# Design review: a helical minibinder against a DUF4404 family protein

The binder covers a largely helical surface of a DUF4404 family protein from *Pseudoalteromonas luteoviolacea*. Much of that surface is acidic, with an adjoining stretch of valine, threonine and leucine side chains. The 93-residue binder lays two helices across it.

Target sequence: MNVDQLLKDTADFLCSEFSPNAADVAEGIHKALSASKESIAELVTGRTNGKISEDDFAYELQREAKVFETELLTLQVIAKATVVKMCDAAIRFILKSVNPIS

Starting binder: MSLAKELKEAIKRLLEKLEEHRKEHRKVRRELRKIYREAAAKSPDPDKVRKEYREVQDIVFAIFLKMFDVLMKPIRKLQKKLKKEKKKEKEKE

This is the structural model for those sequences.
Amino acid sequence: MNVDQLLKDTADFLCSEFSPNAADVAEGIHKALSASKESIAELVTGRTNGKISEDDFAYELQREAKVFETELLTLQVIAKATVVKMCDAAIRFILKSVNPIS
Amino acid sequence: MSLAKELKEAIKRLLEKLEEHRKEHRKVRRELRKIYREAAAKSPDPDKVRKEYREVQDIVFAIFLKMFDVLMKPIRKLQKKLKKEKKKEKEKE
Repeated sequence: MNVDQLLKDTADFLCSEFSPNAADVAEGIHKALSASKESIAELVTGRTNGKISEDDFAYELQREAKVFETELLTLQVIAKATVVKMCDAAIRFILKSVNPIS
Repeated sequence: MSLAKELKEAIKRLLEKLEEHRKEHRKVRRELRKIYREAAAKSPDPDKVRKEYREVQDIVFAIFLKMFDVLMKPIRKLQKKLKKEKKKEKEKE
């Protein structure tokens, strides 16, 4: 699994779903995901190598998504309700990409 | 230096401190994961180590969220003040 590509795909997905009209929002999404890169890479590697269970991966990813949420909230150009939806969407996107079961 | 410019600089400094806090929080969580993974591998009761890990991580995370809230309050107040100050400057043109 290429984590750099996964994060780029996740950022592109979020920009497509939530922020087609605002370049500063798109830049903020990319920056926030890039800041999470090291932590997400560790989790994805552990899951792929079987060192982290699927349940533990979901637990850790939800915590990283909450840190990501605070990065988006700091921008104050995205409504809080939308930020919550974006974080939920990012989690689902990553889980599906790493655990592509039916 | 104008009040608006001073407000912008103060907001920038607080945002930088918030970013430093997020980076430190991520580092702490990564180190705890490593420590507890190694401890679980050596433990006669790995499930107990795993439960303790989640308890500690939940505490660390709750502290992070509290610090975020504490820092965002003055940031929001200063941003409101800056917005008012920019309106005054625009009206004076």

The structures here are models, so every effect on binding is a prediction and not a measurement. Each mutant is built on, and compared with, the best design so far, called the incumbent. Swaps always refer to binder residues.

## 1. R26Q/R50S/R54V

Arg26, on the binder's first helix, forms salt bridges with target Glu64 and Glu71, hydrogen-bonds to Ser36 and rests on Ala35. On the second helix, Arg50 and Arg54 both pair with target Asp55 and Asp56, and Arg54 also contacts Tyr59.

Predicted affinity decreases sharply, and the starting design stays. Gln26 hydrogen-bonds to target Ser36 and Glu64 and touches Val67, Ser50 has no steady partner, and Val54 retains only packing on Tyr59. Removing so much charge pairing probably causes the drop, though no single swap can be blamed.

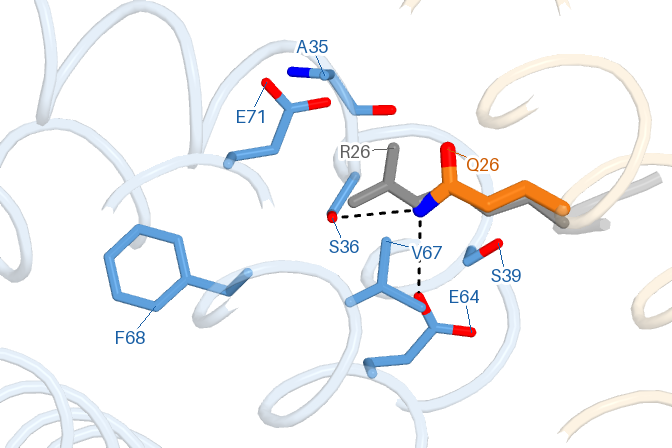
R26Q near target Ser36, Glu64, Val67 and Glu71, with the old side chain gray, the new one orange and target residues blue. Each close-up shows one of several predicted models, with close polar atoms joined by dashes; some don't hold up in repeat predictions, and the text doesn't count them.

## 2. R37L

Arg37, on the first helix, only grazes target Glu42 and Ile52.

The swap is predicted to stabilize the complex, and this mutant becomes the incumbent. Leu37 itself makes only faint contact with target Lys51 and Ile52, but binder Tyr36 now packs and hydrogen-bonds against Asp56, while Arg50 loses its salt bridge there. Leucine may suit the neighborhood of a lysine and an isoleucine better than a poorly paired positive charge does.

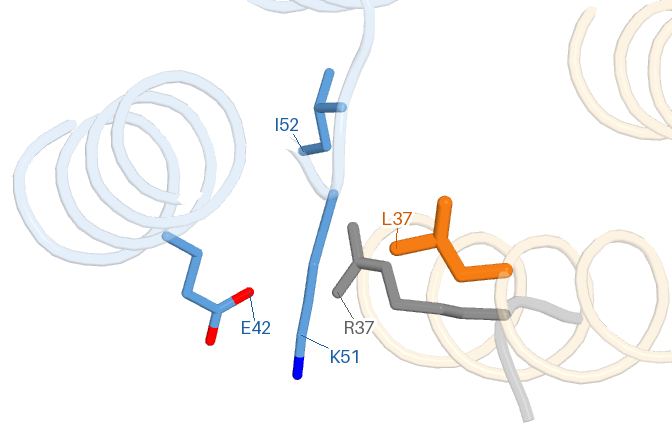
R37L with target Glu42, Lys51 and Ile52.

## 3. R29K

Arg29, on the first helix, bridges target Glu60 and Glu64 and lies against Arg63.

The mutant ranks about level with the incumbent and is set aside. Lys29 keeps only the Glu64 salt bridge, which suggests that the link to Glu60 is dispensable from this position.

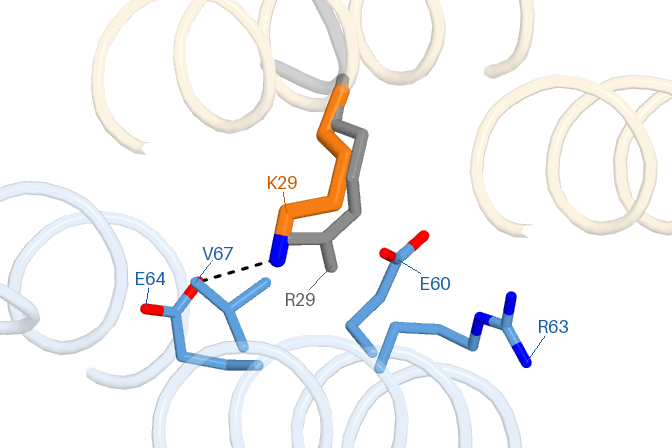
R29K with target Glu60, Arg63, Glu64 and Val67.

## 4. L18Q

Leu18, on the first helix, packs against target Thr74.

Predicted affinity is essentially unchanged, so the swap is not kept. Gln18 has no steady contact with the target, implying that the leucine's packing contributes little.

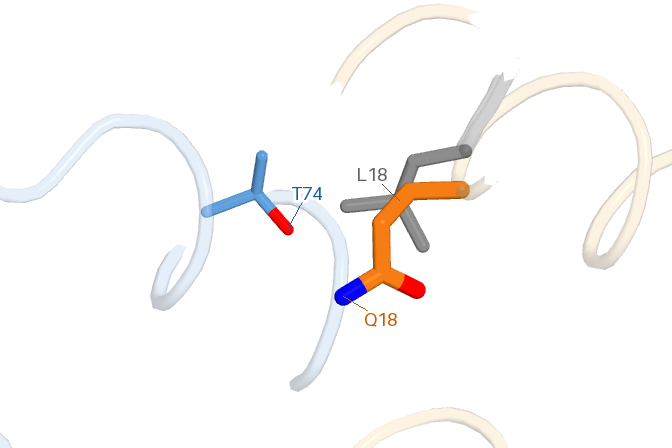
L18Q beside target Thr74.

## 5. F68L

Phe68, on the second helix, rests on target Thr70 and Leu73.

This mutant ranks worse and is dropped. Leu68 touches Thr70 but no longer Leu73, and binder Met72 loses its packing on target Thr74 and Gln76. The smaller side chain probably covers this nonpolar patch less completely than the phenyl ring.

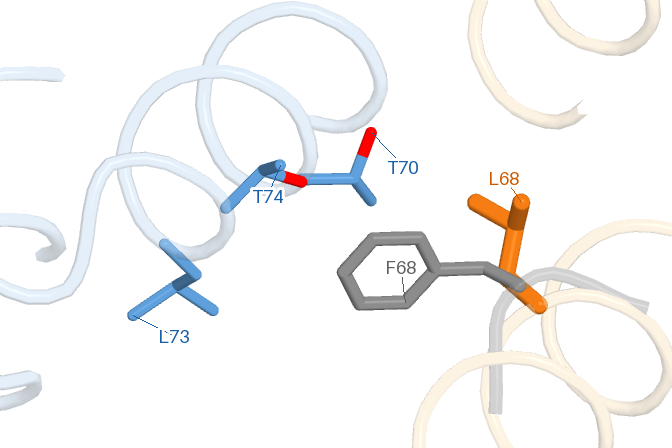
F68L with target Thr70, Leu73 and Thr74.

## 6. R22F

Arg22, on the first helix, lies along target Val67 and Glu71 and hydrogen-bonds to Thr74.

The ranking hardly moves, and the incumbent stands. Phe22 packs on target Thr70 and Glu71, while binder Glu19 gains a salt bridge to Lys31 and Arg30 loses one to Glu38. These changes may offset one another, and a positive charge seems optional at position 22.

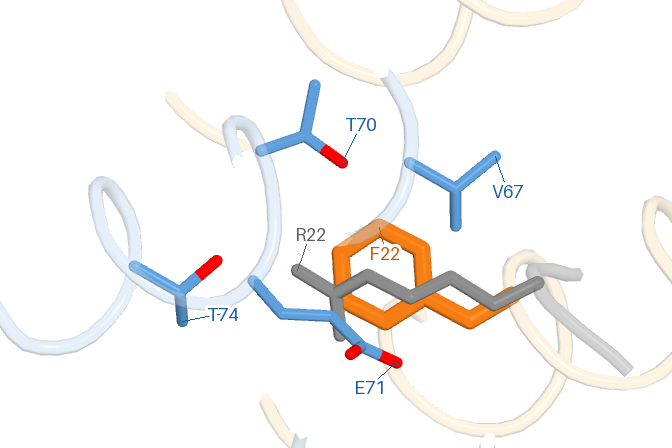
R22F with target Val67, Thr70, Glu71 and Thr74.

## 7. R26E/R30E/F68Y

Binder Arg26 pairs with target Glu64 and Glu71, and Arg30, a helical turn away, pairs with Glu38 and Glu42. Phe68 covers target Thr70 and Leu73.

Together the swaps are predicted to destabilize the complex severely, and they are discarded. The binder shifts its pose. Glu26 sits near the like charge of target Glu71, Glu30 has no steady partner, and Tyr68 touches only Thr70. Turning attraction into repulsion over an acidic surface is a likely cause, although the tyrosine may share the blame.

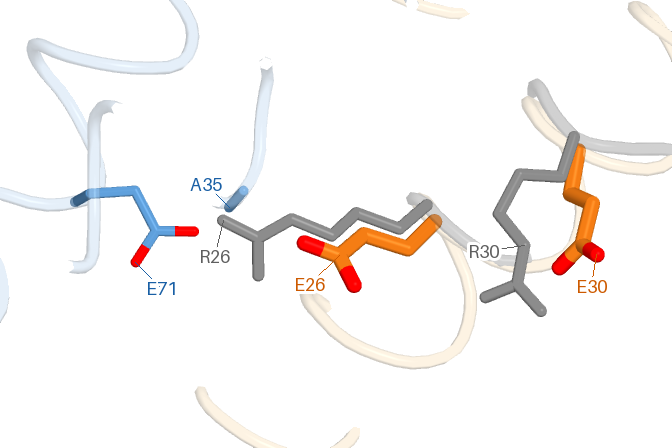
R26E and R30E with target Ala35 and Glu71, the old binder laid onto the new pose.

## 8. R22H

The incumbent's Arg22 contacts target Val67, Glu71 and Thr74.

Predicted affinity holds steady, and arginine stays. His22 hydrogen-bonds to target Thr70 and packs on Glu71. Like phenylalanine, it finds alternative contacts, so the site appears to accept quite different bulky side chains.

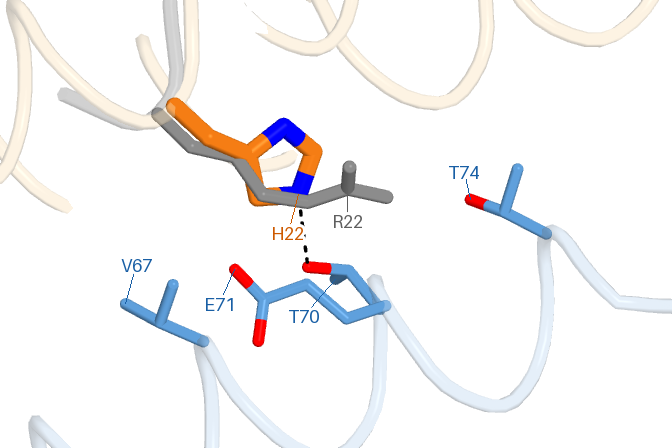
R22H with target Val67, Thr70, Glu71 and Thr74.

## 9. R50E

In the incumbent, Arg50 only brushes target Asp56.

Predicted affinity decreases, and the swap is rejected. Glu50 brings a negative charge close to Asp56, and binder Tyr36 loses its hydrogen bond and packing there. Repulsion is the likely reason: even a position that contributes little contact can do harm with an unsuitable charge.

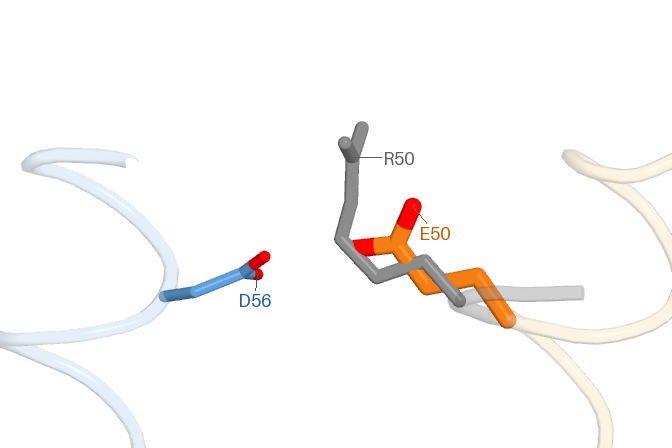
R50E beside target Asp56.

## 10. R54Y

Binder Arg54 forms salt bridges with target Asp55 and Asp56 and packs on Tyr59.

The mutant ranks much like the incumbent and is not adopted. Tyr54 hydrogen-bonds to Asp56 and still lies against Tyr59, which may make up for the missing charge.

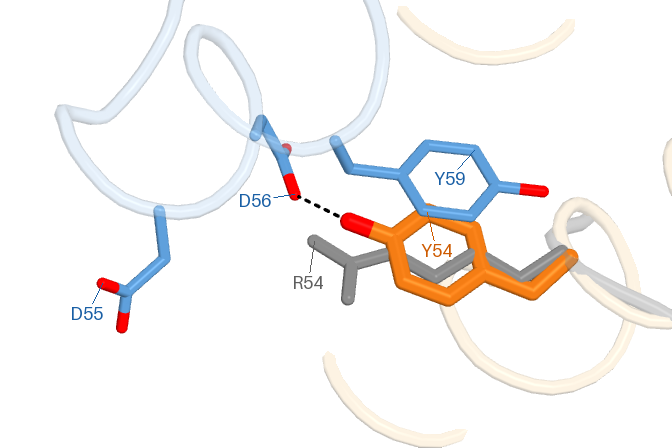
R54Y with target Asp55, Asp56 and Tyr59.

## 11. R76S

Binder Arg76, on the second helix, makes marginal contact with Gln76 in a target loop.

No real change in affinity is predicted, so the incumbent remains. Ser76 hydrogen-bonds to the target glutamine, but a bond at the rim may be worth little more than the bonds to water it replaces.

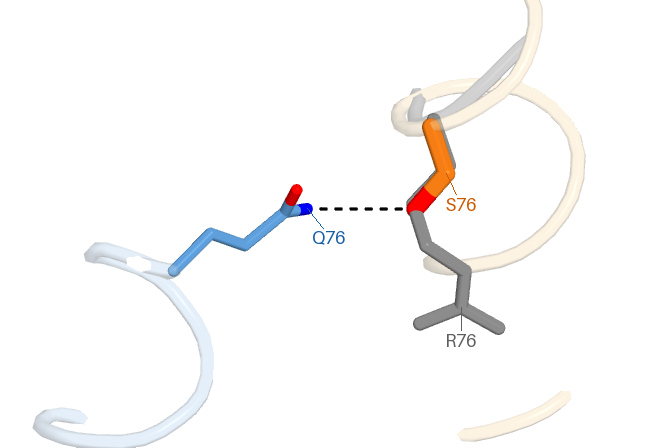
R76S beside target Gln76.

## 12. L37Y/F68V/Q79L

Binder Leu37 lightly touches target Lys51 and Ile52, Phe68 packs on Thr70 and Leu73, and Gln79, on the second helix, hydrogen-bonds to Gln76.

The combination is predicted to destabilize the complex and is not carried forward. Tyr37 packs on target Ile52 and hydrogen-bonds to Asp56, and Leu79 rests on Gln76. Val68 keeps Thr70 but loses Leu73. That echoes F68L and makes the valine a plausible culprit, though this mutant does not isolate it.

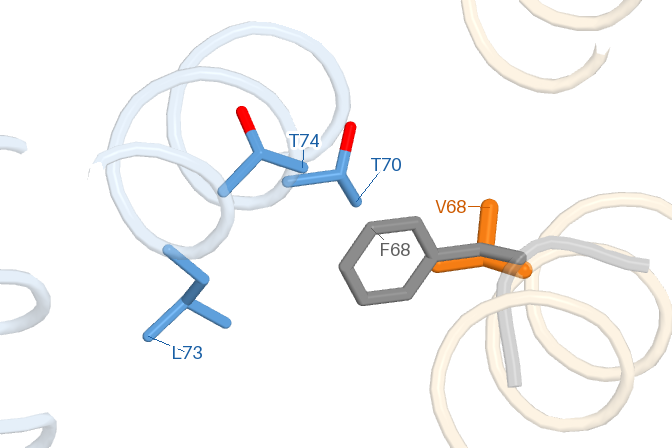
F68V with target Thr70, Leu73 and Thr74.

## 13. F61Y

Phe61, on the second helix, packs against target Arg63, Lys66 and Val67.

The ranking is effectively a tie, and the incumbent is retained. Tyr61 stays on Arg63 and Lys66 but leaves Val67. Either ring can presumably lie along the hydrocarbon stems of these basic residues, and the hydroxyl gains no hydrogen bond to the target.

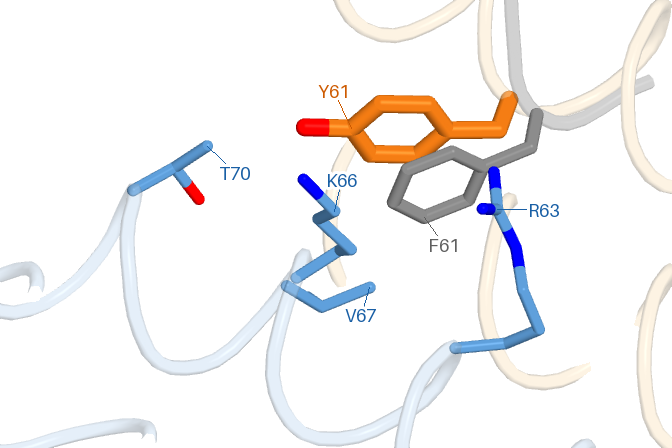
F61Y with target Arg63, Lys66, Val67 and Thr70.

## 14. E19I/R33K/F61L

On the first helix, Glu19 sits near the like charge of target Glu71, while Arg33 bridges Glu42 and Glu60 and packs on Leu43. Binder Phe61 touches target Arg63, Lys66 and Val67.

Predicted affinity stays about the same, and none of the swaps is kept. Ile19 and Lys33 only skim target Thr74 and Glu42, respectively, while Leu61 holds on to Arg63 and Lys66. Relief of repulsion at position 19 might offset the lost salt bridges, but the effects cannot be separated.

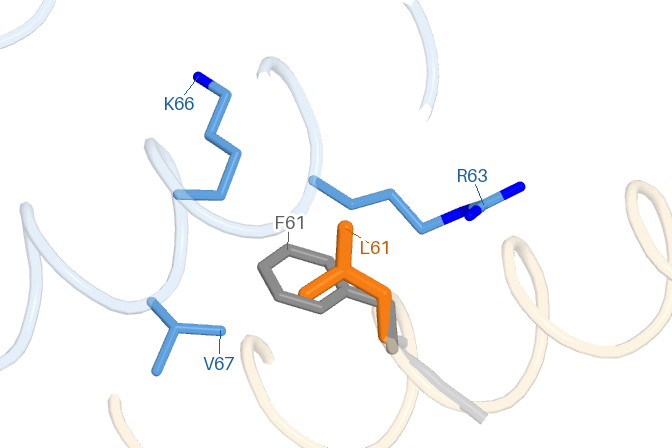
F61L with target Arg63, Lys66 and Val67.

## 15. R29Q

Binder Arg29 pairs with target Glu60 and Glu64 while lying against the positively charged Arg63.

Predicted affinity increases, and the mutant takes over as incumbent, carrying R37L with it. Gln29 hydrogen-bonds to Glu64 and packs on Arg63. A neutral amide may satisfy the glutamate without repelling the target arginine, an advantage lysine would not offer. The contacts alone do not explain the gain, since the salt bridges and some of binder Phe61's packing disappear.

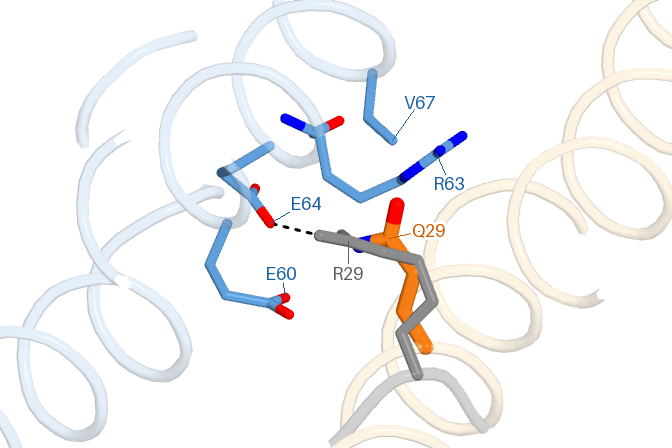
R29Q with target Glu60, Arg63, Glu64 and Val67.

## 16. Q79N

In the new incumbent, Gln79 is only just in contact with target Gln76.

The mutant ranks neither better nor worse and is left behind. Asn79 hydrogen-bonds to Gln76, but as with R76S, a bond to this loop seems to add little.

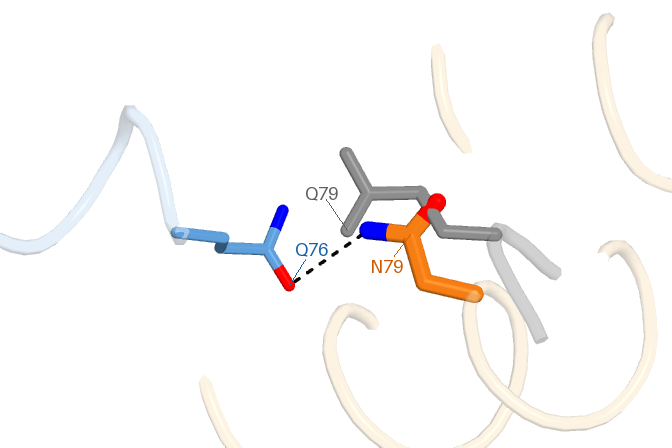
Q79N beside target Gln76.

## 17. A40K/F61Y/F64Y

Ala40, on the first helix, has no steady target contact. On the second, Phe61 packs on target Lys66 and Phe64 on Thr70.

This mutant ranks better and becomes the incumbent. Lys40 forms a salt bridge with target Asp56, Tyr61 stays on Lys66, and Tyr64 adds a hydrogen bond to Thr70 while preserving its packing. F61Y alone was neutral on an earlier incumbent, so the other swaps are likelier sources of the gain, though neither is isolated.

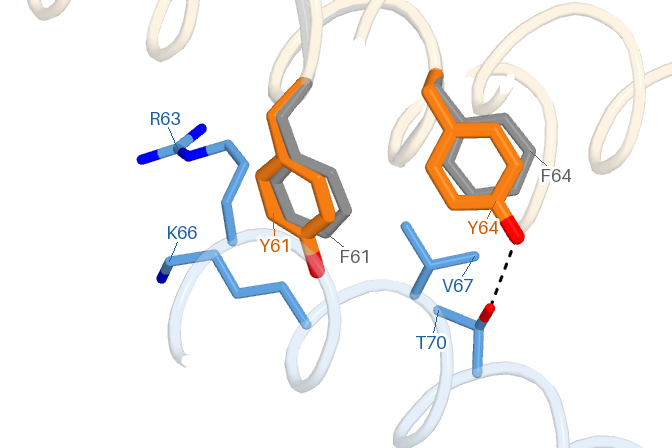
F61Y and F64Y with target Arg63, Lys66, Val67 and Thr70.

## The resulting design

The best design overall carries R29Q/R37L/A40K/F61Y/F64Y. It ranks far better than the start, and its interface is modeled with confidence.

Final binder: MSLAKELKEAIKRLLEKLEEHRKEHRKVQRELRKIYLEAKAKSPDPDKVRKEYREVQDIVYAIYLKMFDVLMKPIRKLQKKLKKEKKKEKEKE

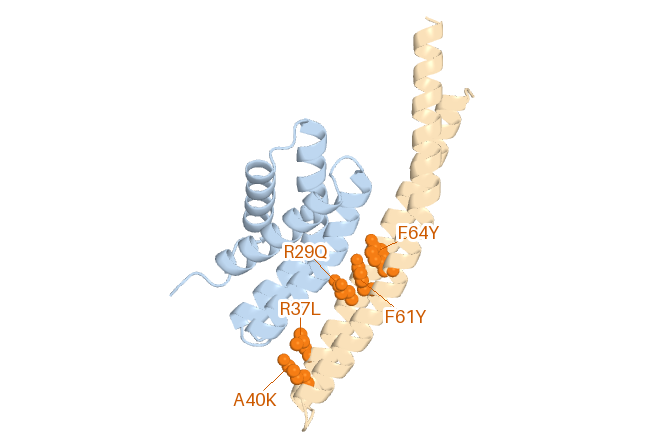
The final complex, with the target pale blue, the binder pale orange and side chains that differ from the start shown as orange spheres.

## What this target wants

The predictions favor positive charge facing the target's acidic residues. Binder Arg26 serves Glu64 and Glu71, Arg30 and Arg33 serve Glu38, Glu42 and Glu60, and Lys40 and Arg54 serve Asp55 and Asp56. The evidence for these comes mostly from combined swaps, and not every charge is required: tyrosine can stand in at 54, and lysine at 33 is tolerated in combination. Beside the target's own basic residues, neutral side chains are favored, with glutamine at binder position 29 near Arg63 and leucine at 37 near Lys51 and Ile52.

On the less charged stretch, the models favor phenylalanine at binder position 68, the only residue tried there that spans target Thr70 and Leu73. Tyrosine at 64 fits alongside it, combining packing with a hydrogen bond. Binder positions 18, 22, 61, 76 and 79 look permissive, and extra hydrogen bonds to target Gln76 bring no predicted benefit.

The predictions argue against acidic side chains at binder position 50 and probably at 26 and 30, against stripping several paired arginines at once, and against shrinking Phe68.